The target is a YqeG family HAD IIIA-type phosphatase from Clostridiaceae bacterium.

Target sequence: MKGGDYLILSKNLIPDRVVQKVSEFPFQEWKEKGYAFAFLDLDNTISKDRATEPDEYSFEVIRLIRTAGFQPCLVSNAKSSRSAAFATSLGIPFIDYAGKPSPKGVFRAIQIMNANKERCIMFGDQIFTDILAAKRAGIMAVLVEPYDKKEIFYVRLKRIPEWIIRNIYGF

Starting minibinder: MSYADRLIADNADALAASPEARRALLDEAARHAGDPDLVVKIPNTERTHRAVEAFRDRNPDLSASIGGTPADPDTFSVFLDFA

Structure prediction before any mutation:
């Protein structure tokens, strides 16, 4: 593989960290480094794919984030009221129809949170939407393994290009 | 005619399902003509959510996000990108 051209073209596809679950991220360590805002994808990040309501894990993640002194915000491509209803149930801010991998939804989250990008961390399970959007926005990006391994066929098909990227760059 | 004026003329009916949303959008667009990002605060009601959804369906090439916070539960922000 030719490193120079791939590295330039692929830099926004490389997460800053990879964790199995959001709850396993060392929030306290990063709080001490000045981070304070956690932007969360919905599906397979804090909920099962296409879930309509938060589950016990969803609430636990929000509790852990807040206990560490972070402020959470939901940043989802989900349309209509599903994202808003989910965020209302969790008692957190949200941006819906974010248009990831465009960074615009991330910038809008920074704005409603009164944040700055240097203090923000994006968590998501998809390289070509979540990681790419975060890296284009200039914020720290954490790749999360899928919460629900029983994904619909369409989502599983997207995993093939992600697998290739992960193997090329060893993450 | 500016991009904002054309957008208002072409899409005002999609937001007219809420008179408050339509008035807010038209007032904001007039103040910020040429601004690539427009933010409008509107009532957080089922009617206004449906109005924004209908607007999105009619304008798939226009970026329109809704944002909300628990601190302002009665309103939400609509982010429009006219660029």
């Amino acid at each position: 593989m030719k490193g120079g051209d791939y590295l330039i073209l692929s830099k926004n596809l490389i997460p800053d960290r990879v964790v199995q679950k959001v709850s396993e991220f060392p929030f306290q360590e990063w709080k001490e480094k000045g981070y304070a805002f956690a932007f969360l994808d919905l599906d397979n990040t804090i909920s099962k794919d296409r879930a309509t309501e938060p589950d016990e894990y969803s609430f636990e993640v929000i509790r852990l984030i807040r206990t560490a002194g972070f402020q959470p915000c939901l940043v989802s491509n989900a349309k209509s009221s599903r994202s808003a209803a989910f965020a209302t149930s969790l008692g957190i801010p949200f941006i819906d129809y974010a248009g990831k991998p465009s960074p615009k939804g991330v910038f809008r989250a920074i704005q409603i949170m009164n944040a700055n990008k240097e203090r923000c961390i994006m968590f998501g399970d998809q390289i070509f939407t979540d990681i790419l959007a975060a890296k284009r926005a200039g914020i720290m990006a954490v790749l999360v393994e899928p919460y629900d391994k029983k994904e619909i066929f369409y989502v599983r098909l997207k995993r093939i290009p992600e697998w290739i990227i992960r193997n090329i760059y060893g993450f | 005619m500016s991009y904002a004026d054309r957008l208002i003329a072409d899409n005002a009916d999609a937001l007219a399902a809420s008179p408050e949303a339509r008035r807010a959008l038209l007032d904001e667009a007039a103040r910020h003509a040429g601004d690539p990002d427009l933010v409008v605060k509107i009532p957080n009601t089922e009617r206004t959510h449906r109005a924004v959804e209908a607007f999105r369906d009619r304008n798939p090439d226009l970026s329109a996000s809704i944002g909300g916070t628990p601190a302002d539960p009665d309103t939400f922000s609509v982010f429009l990108d006219f660029a």

All structures and binding changes described here are computational predictions, and none is an experimental observation.

The first design changes binder P70 to methionine, and P70M is predicted to impair binding. The proline sits in a loop and rests against target G91, I92 and P93. Methionine still reaches G91 and I92, but both it and neighboring binder T69 lose touch with P93, while binder S63 gains a backbone hydrogen bond to target R108. The rigid ring probably holds this loop against the target better than a flexible chain can. The starting design remains the reference, the best so far and the base for the next change.

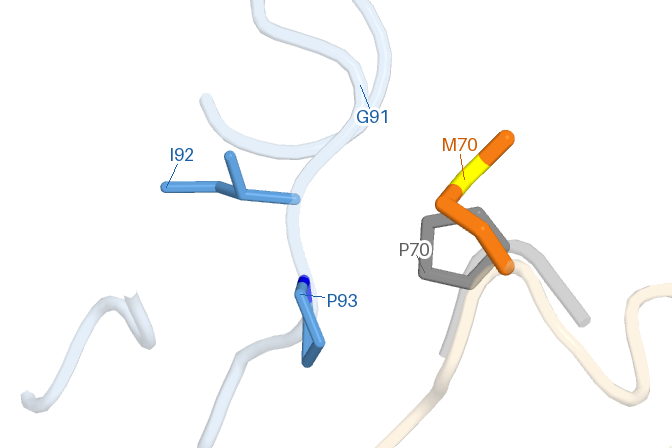
P70M beside target G91, I92 and P93, with the old side chain in gray, the new one in orange and target residues in blue. Here and below, any dashes link polar atoms that lie close in one sampled model; some don't hold up in repeat predictions, and the text doesn't count them.

With S65R, the modelled interface deteriorates sharply. Binder S65, on the second strand, hydrogen bonds to the backbone of target D96 and Y97 and to R108. The arginine variant has no reliable docked pose, so its contacts cannot be read. A long cationic side chain plausibly lacks room here, and it would also sit near the positive charges of target K104 and R108.

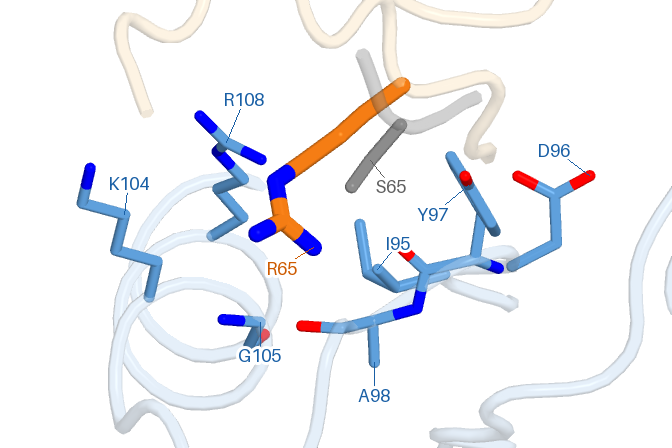
S65R laid onto the earlier design's pose, among target I95, D96, Y97, K104 and R108.

S65A, at the same position, leaves predicted binding essentially unchanged. Alanine gives up the serine's hydrogen bonds and instead leans on target Y97, while binder L62 picks up a backbone hydrogen bond to that residue. Small size may therefore matter more than the hydroxyl. With nothing gained, the reference keeps serine.

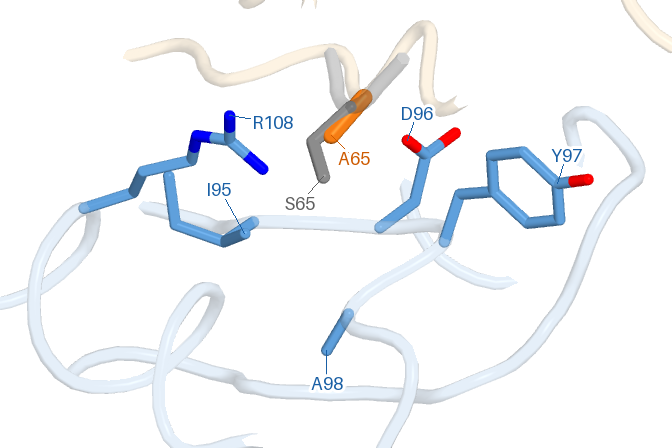
S65A with target I95, D96, Y97, A98 and R108.

Next comes F79Y, which is predicted to bind worse. Binder F79, on the third strand, lies against target I95, R108 and I112, and tyrosine keeps I95 and R108 but loses I112. The added hydroxyl finds no hydrogen bond on the target, so it may be an awkward fit in this largely nonpolar patch. Phenylalanine stays.

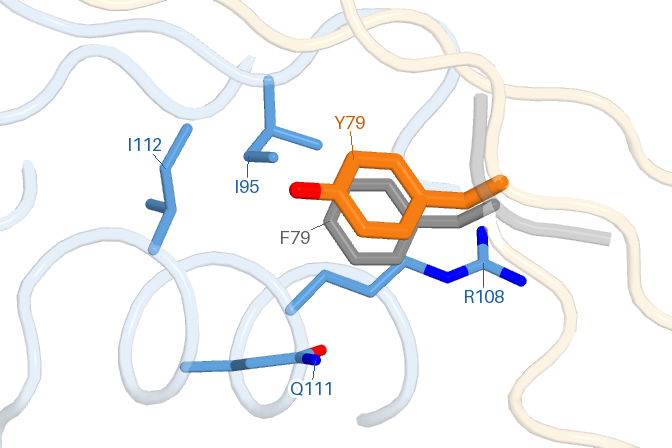
F79Y with target I95, R108, Q111 and I112.

The pair G67N/T69V is computed to be strongly unfavorable. In the reference, binder G67 on the second strand only grazes target F94 and I95, and T69 in the following loop contacts P93 and I112. The variant cannot be placed on the target with confidence. Asparagine might crowd the paired strands, or valine might miss the threonine's hydroxyl, but the two effects cannot be separated.

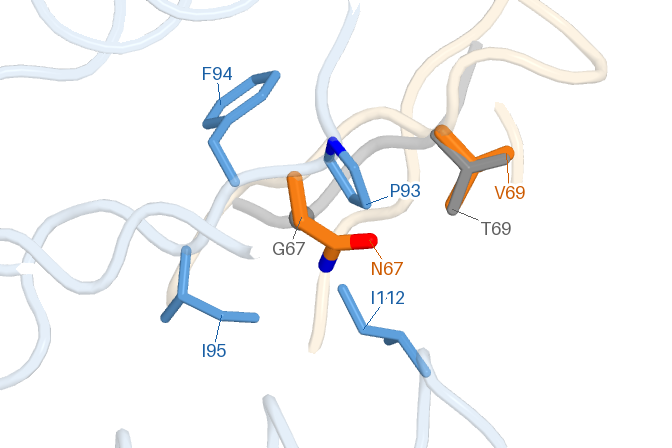
G67N/T69V near target P93, F94, I95 and I112.

G68M is predicted to bind worse than the reference. Binder G68 pairs backbone to backbone with target F94, joining the binder's second strand to a target strand. With methionine there is no dependable pose, which suggests that a large side chain interferes with this close approach.

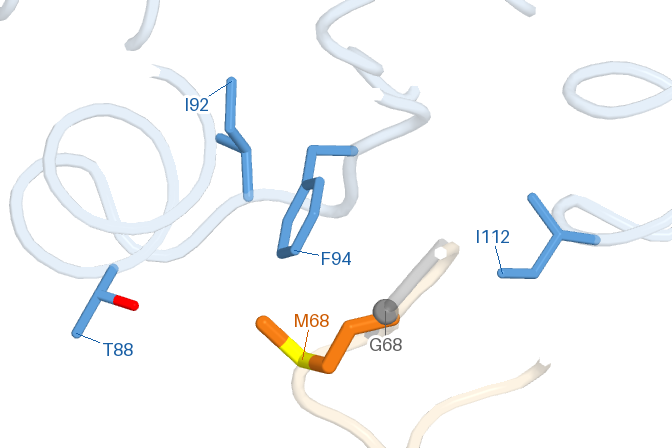
G68M near target T88, I92, F94 and I112.

On the binder's third helix, E53A/R56N is predicted to impair binding. E53 had hydrogen bonded to the backbone of target S81, whereas alanine merely brushes Y97. R56 had formed a salt bridge with target D96 and lain against Y97, and asparagine keeps only the Y97 contact. Binder H49 and I66 gain packing on S81 and Y97 respectively, but S63 and S65 lose their hydrogen bonds to R108, and I66 loses a backbone hydrogen bond to D96. The thinner polar network may explain the result, though neither change can be blamed individually.

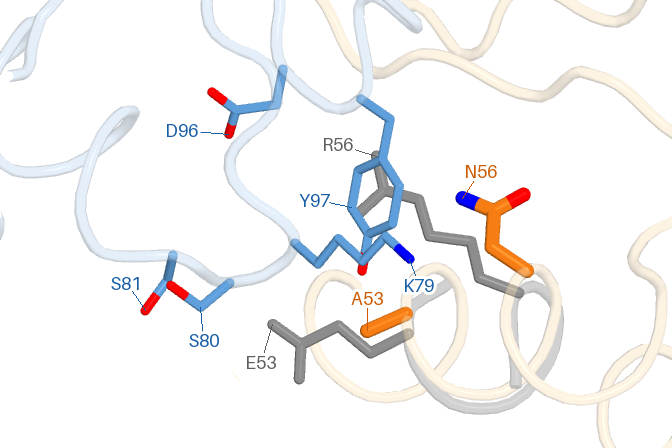
E53A/R56N with target K79, S80, S81, D96 and Y97.

Back on the second strand, G68A is computed to be unfavorable. Alanine preserves the backbone pairing with target F94 and even adds packing against it, so the contacts do not explain the loss. Taken with the methionine result, it suggests that this position needs glycine's backbone freedom or its lack of a side chain.

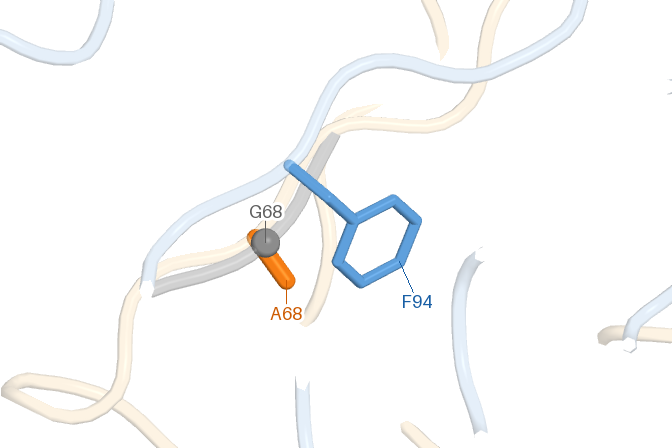
G68A next to target F94.

R56L is predicted to improve binding. Leucine gives up the salt bridge with target D96 but stays against Y97. Around it, binder E53 and I66 now also pack on Y97 and binder D57 hydrogen bonds to it, while I66 loses its F94 contact and a backbone hydrogen bond to D96. A compact hydrophobic residue seems to let the binder close around the tyrosine ring, which may be worth more than an exposed charge pair. It also hints that the missing salt bridge alone did not account for the E53A/R56N result. This design becomes the reference.

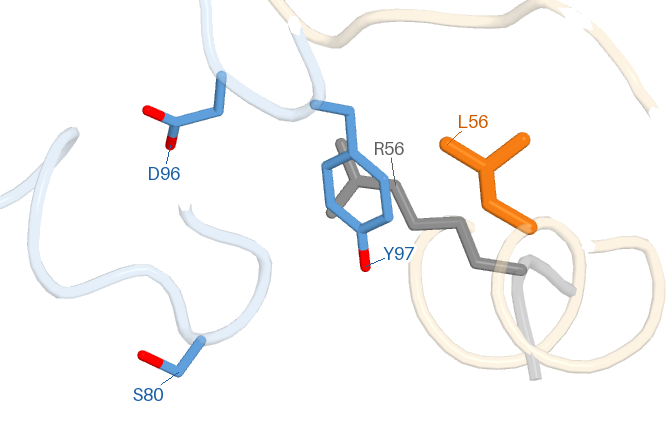
R56L with target S80, D96 and Y97.

A83S makes no appreciable difference to predicted binding. This is the binder's last residue, and neither alanine nor serine holds a steady contact with the target. The nearby salt bridge between binder D81 and target K104 disappears without an evident penalty, so it may contribute little. The change is not kept.

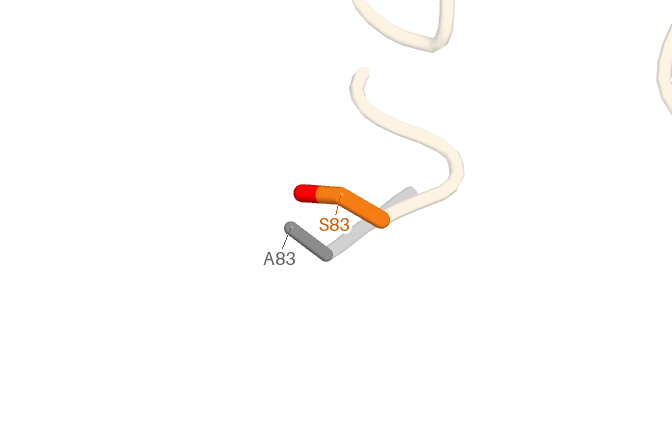
A83S, with no target residue close enough to be drawn.

With A33P/H49Y, the modelled interface improves. Binder position 33 is in a loop and has no lasting target contact as either residue. On the third helix, H49 had none either, but tyrosine reaches target S81 and hydrogen bonds to D96. These new contacts make Y49 the more obvious explanation, although proline could help by stiffening its loop, and neither change is tested alone. Both join R56L in the reference.

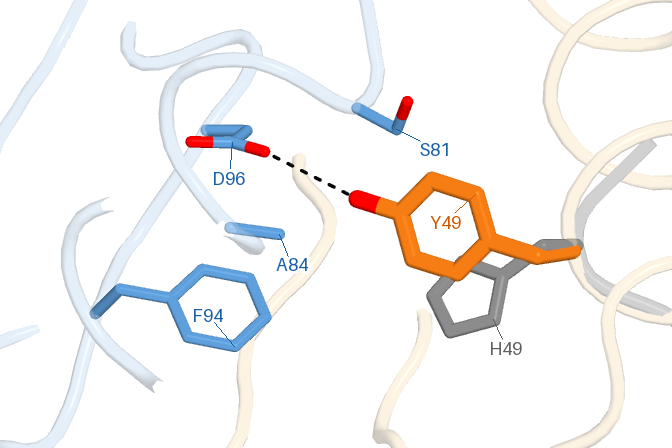
H49Y with target S81, A84, F94 and D96.

S65T/F79H is predicted to bind much worse. In the current reference, binder S65 hydrogen bonds to the backbone of target Y97 and both bonds to and packs against R108. Threonine trades all this for packing on I95 and K104, while histidine at 79 keeps R108 but loses I95. Binder Y49 and A64 find new contacts with target S80 and K104 respectively, yet E53 lets go of S81 and S63 of R108. A branched residue in a tight spot and a more polar ring on a hydrophobic patch could each contribute to this rearrangement.

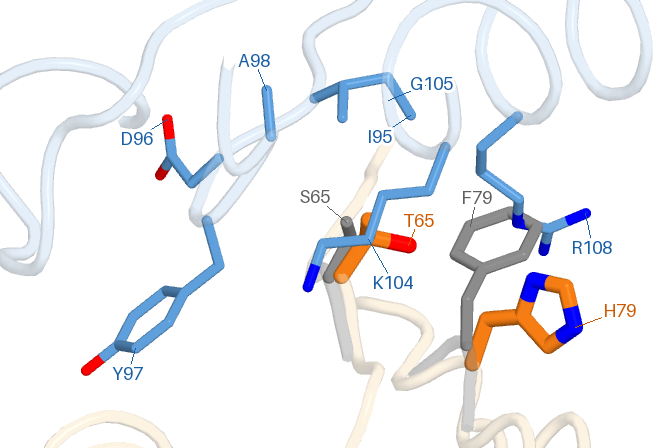
S65T/F79H among target I95, D96, Y97, K104 and R108.

For S65N/I66M, the modelled interface deteriorates. Asparagine retains the bond to the target Y97 backbone and the packing on R108, but neither it nor binder S63 hydrogen bonds to R108 any longer. Methionine at 66 reproduces the isoleucine's backbone pairing with target D96 and its contact with Y97. The visible losses center on R108, which fits a preference for a small residue at 65, but a cost from methionine cannot be excluded.

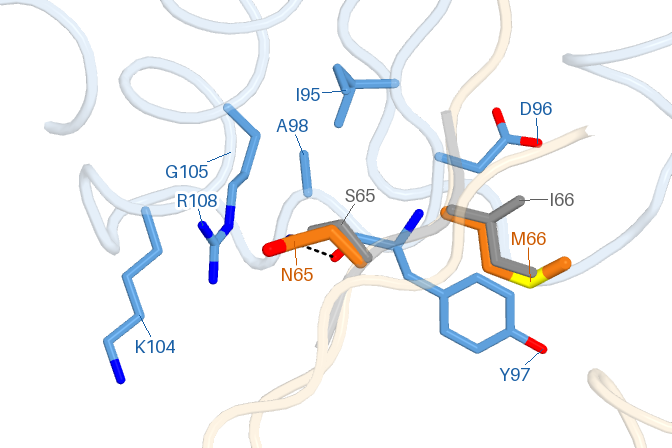
S65N/I66M among target I95, D96, Y97, K104 and R108.

Y49F is computed to be about neutral. Removing the hydroxyl ends the hydrogen bond to target D96, but the ring still contacts S81 and adds A84, and binder D57 gains packing on Y97. That hydrogen bond thus appears replaceable by nonpolar contact. The reference retains tyrosine.

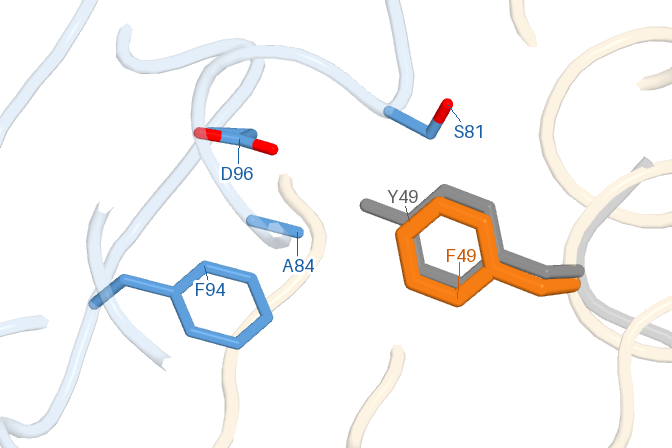
Y49F with target S81, A84, F94 and D96.

N11L, in the binder's first helix, is predicted to bind better. Neither residue makes steady contact with the target, so the interface offers no explanation. Leucine favors helices more than asparagine does and might stabilize the binder's own fold, but that is conjecture. The change is carried into the reference.

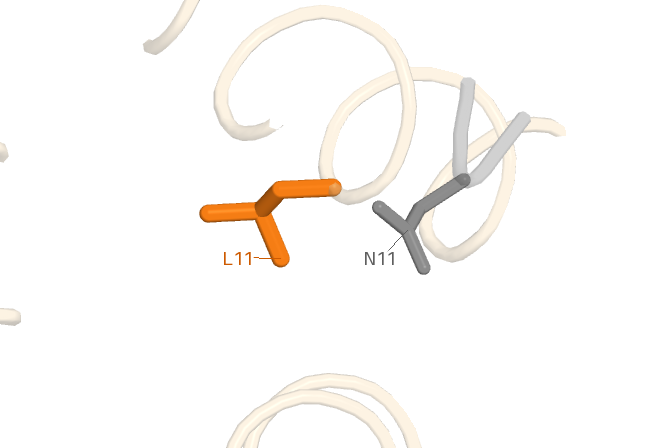
N11L, with the old binder laid onto the new pose and no target residue close enough to be drawn.

With Y49W, predicted binding stays about level. Tryptophan exchanges the tyrosine's contacts with target S81 and D96 for packing on A84 and F94. This site apparently accepts several large aromatic rings, each settling a little differently, and tyrosine stays.

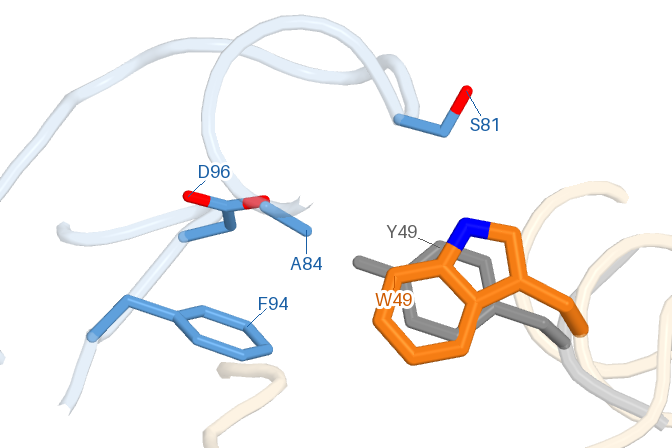
Y49W with target S81, A84, F94 and D96.

The best design overall is N11L/A33P/H49Y/R56L, which is predicted to bind far better than the start and has a confidently modelled interface.

Final sequence: MSYADRLIADLADALAASPEARRALLDEAARHPGDPDLVVKIPNTERTYRAVEAFLDRNPDLSASIGGTPADPDTFSVFLDFA

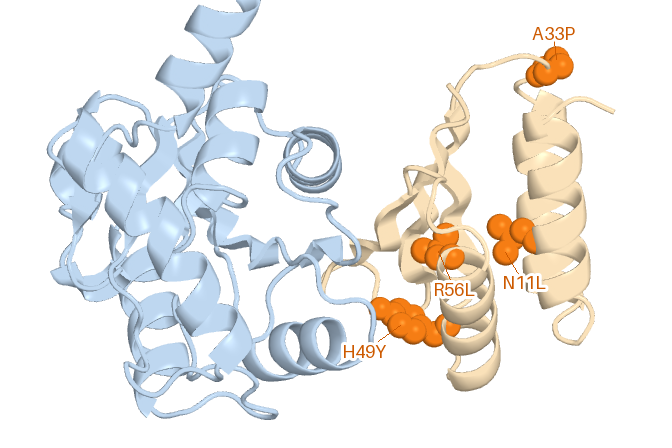
The whole final complex, with the target in pale blue, the binder in pale orange and the side chains that differ from the start as orange spheres.

For this target, the predictions favor a binder strand that pairs through its backbone with target F94 and D96, here using binder I66 and G68. They favor glycine at 68 and a small residue, serine or alanine, at 65, where serine works with binder S63 to hold target R108. Beside the strand, they prefer proline at 70 against target G91, I92 and P93, and phenylalanine at 79 against target I95 and R108.

On the binder's third helix, the predictions favor leucine at 56 against target Y97 over an arginine that bridges to D96, with E53 and D57 supplying hydrogen bonds in the best design. Tyrosine, phenylalanine and tryptophan serve about equally at 49, near target S81 and A84. Away from the interface, leucine at 11 is favored for reasons that remain unclear. The things to avoid are added bulk at binder positions 65 and 68, a flexible replacement for P70 and a more polar ring at 79, along with the combined changes G67N/T69V and E53A/R56N.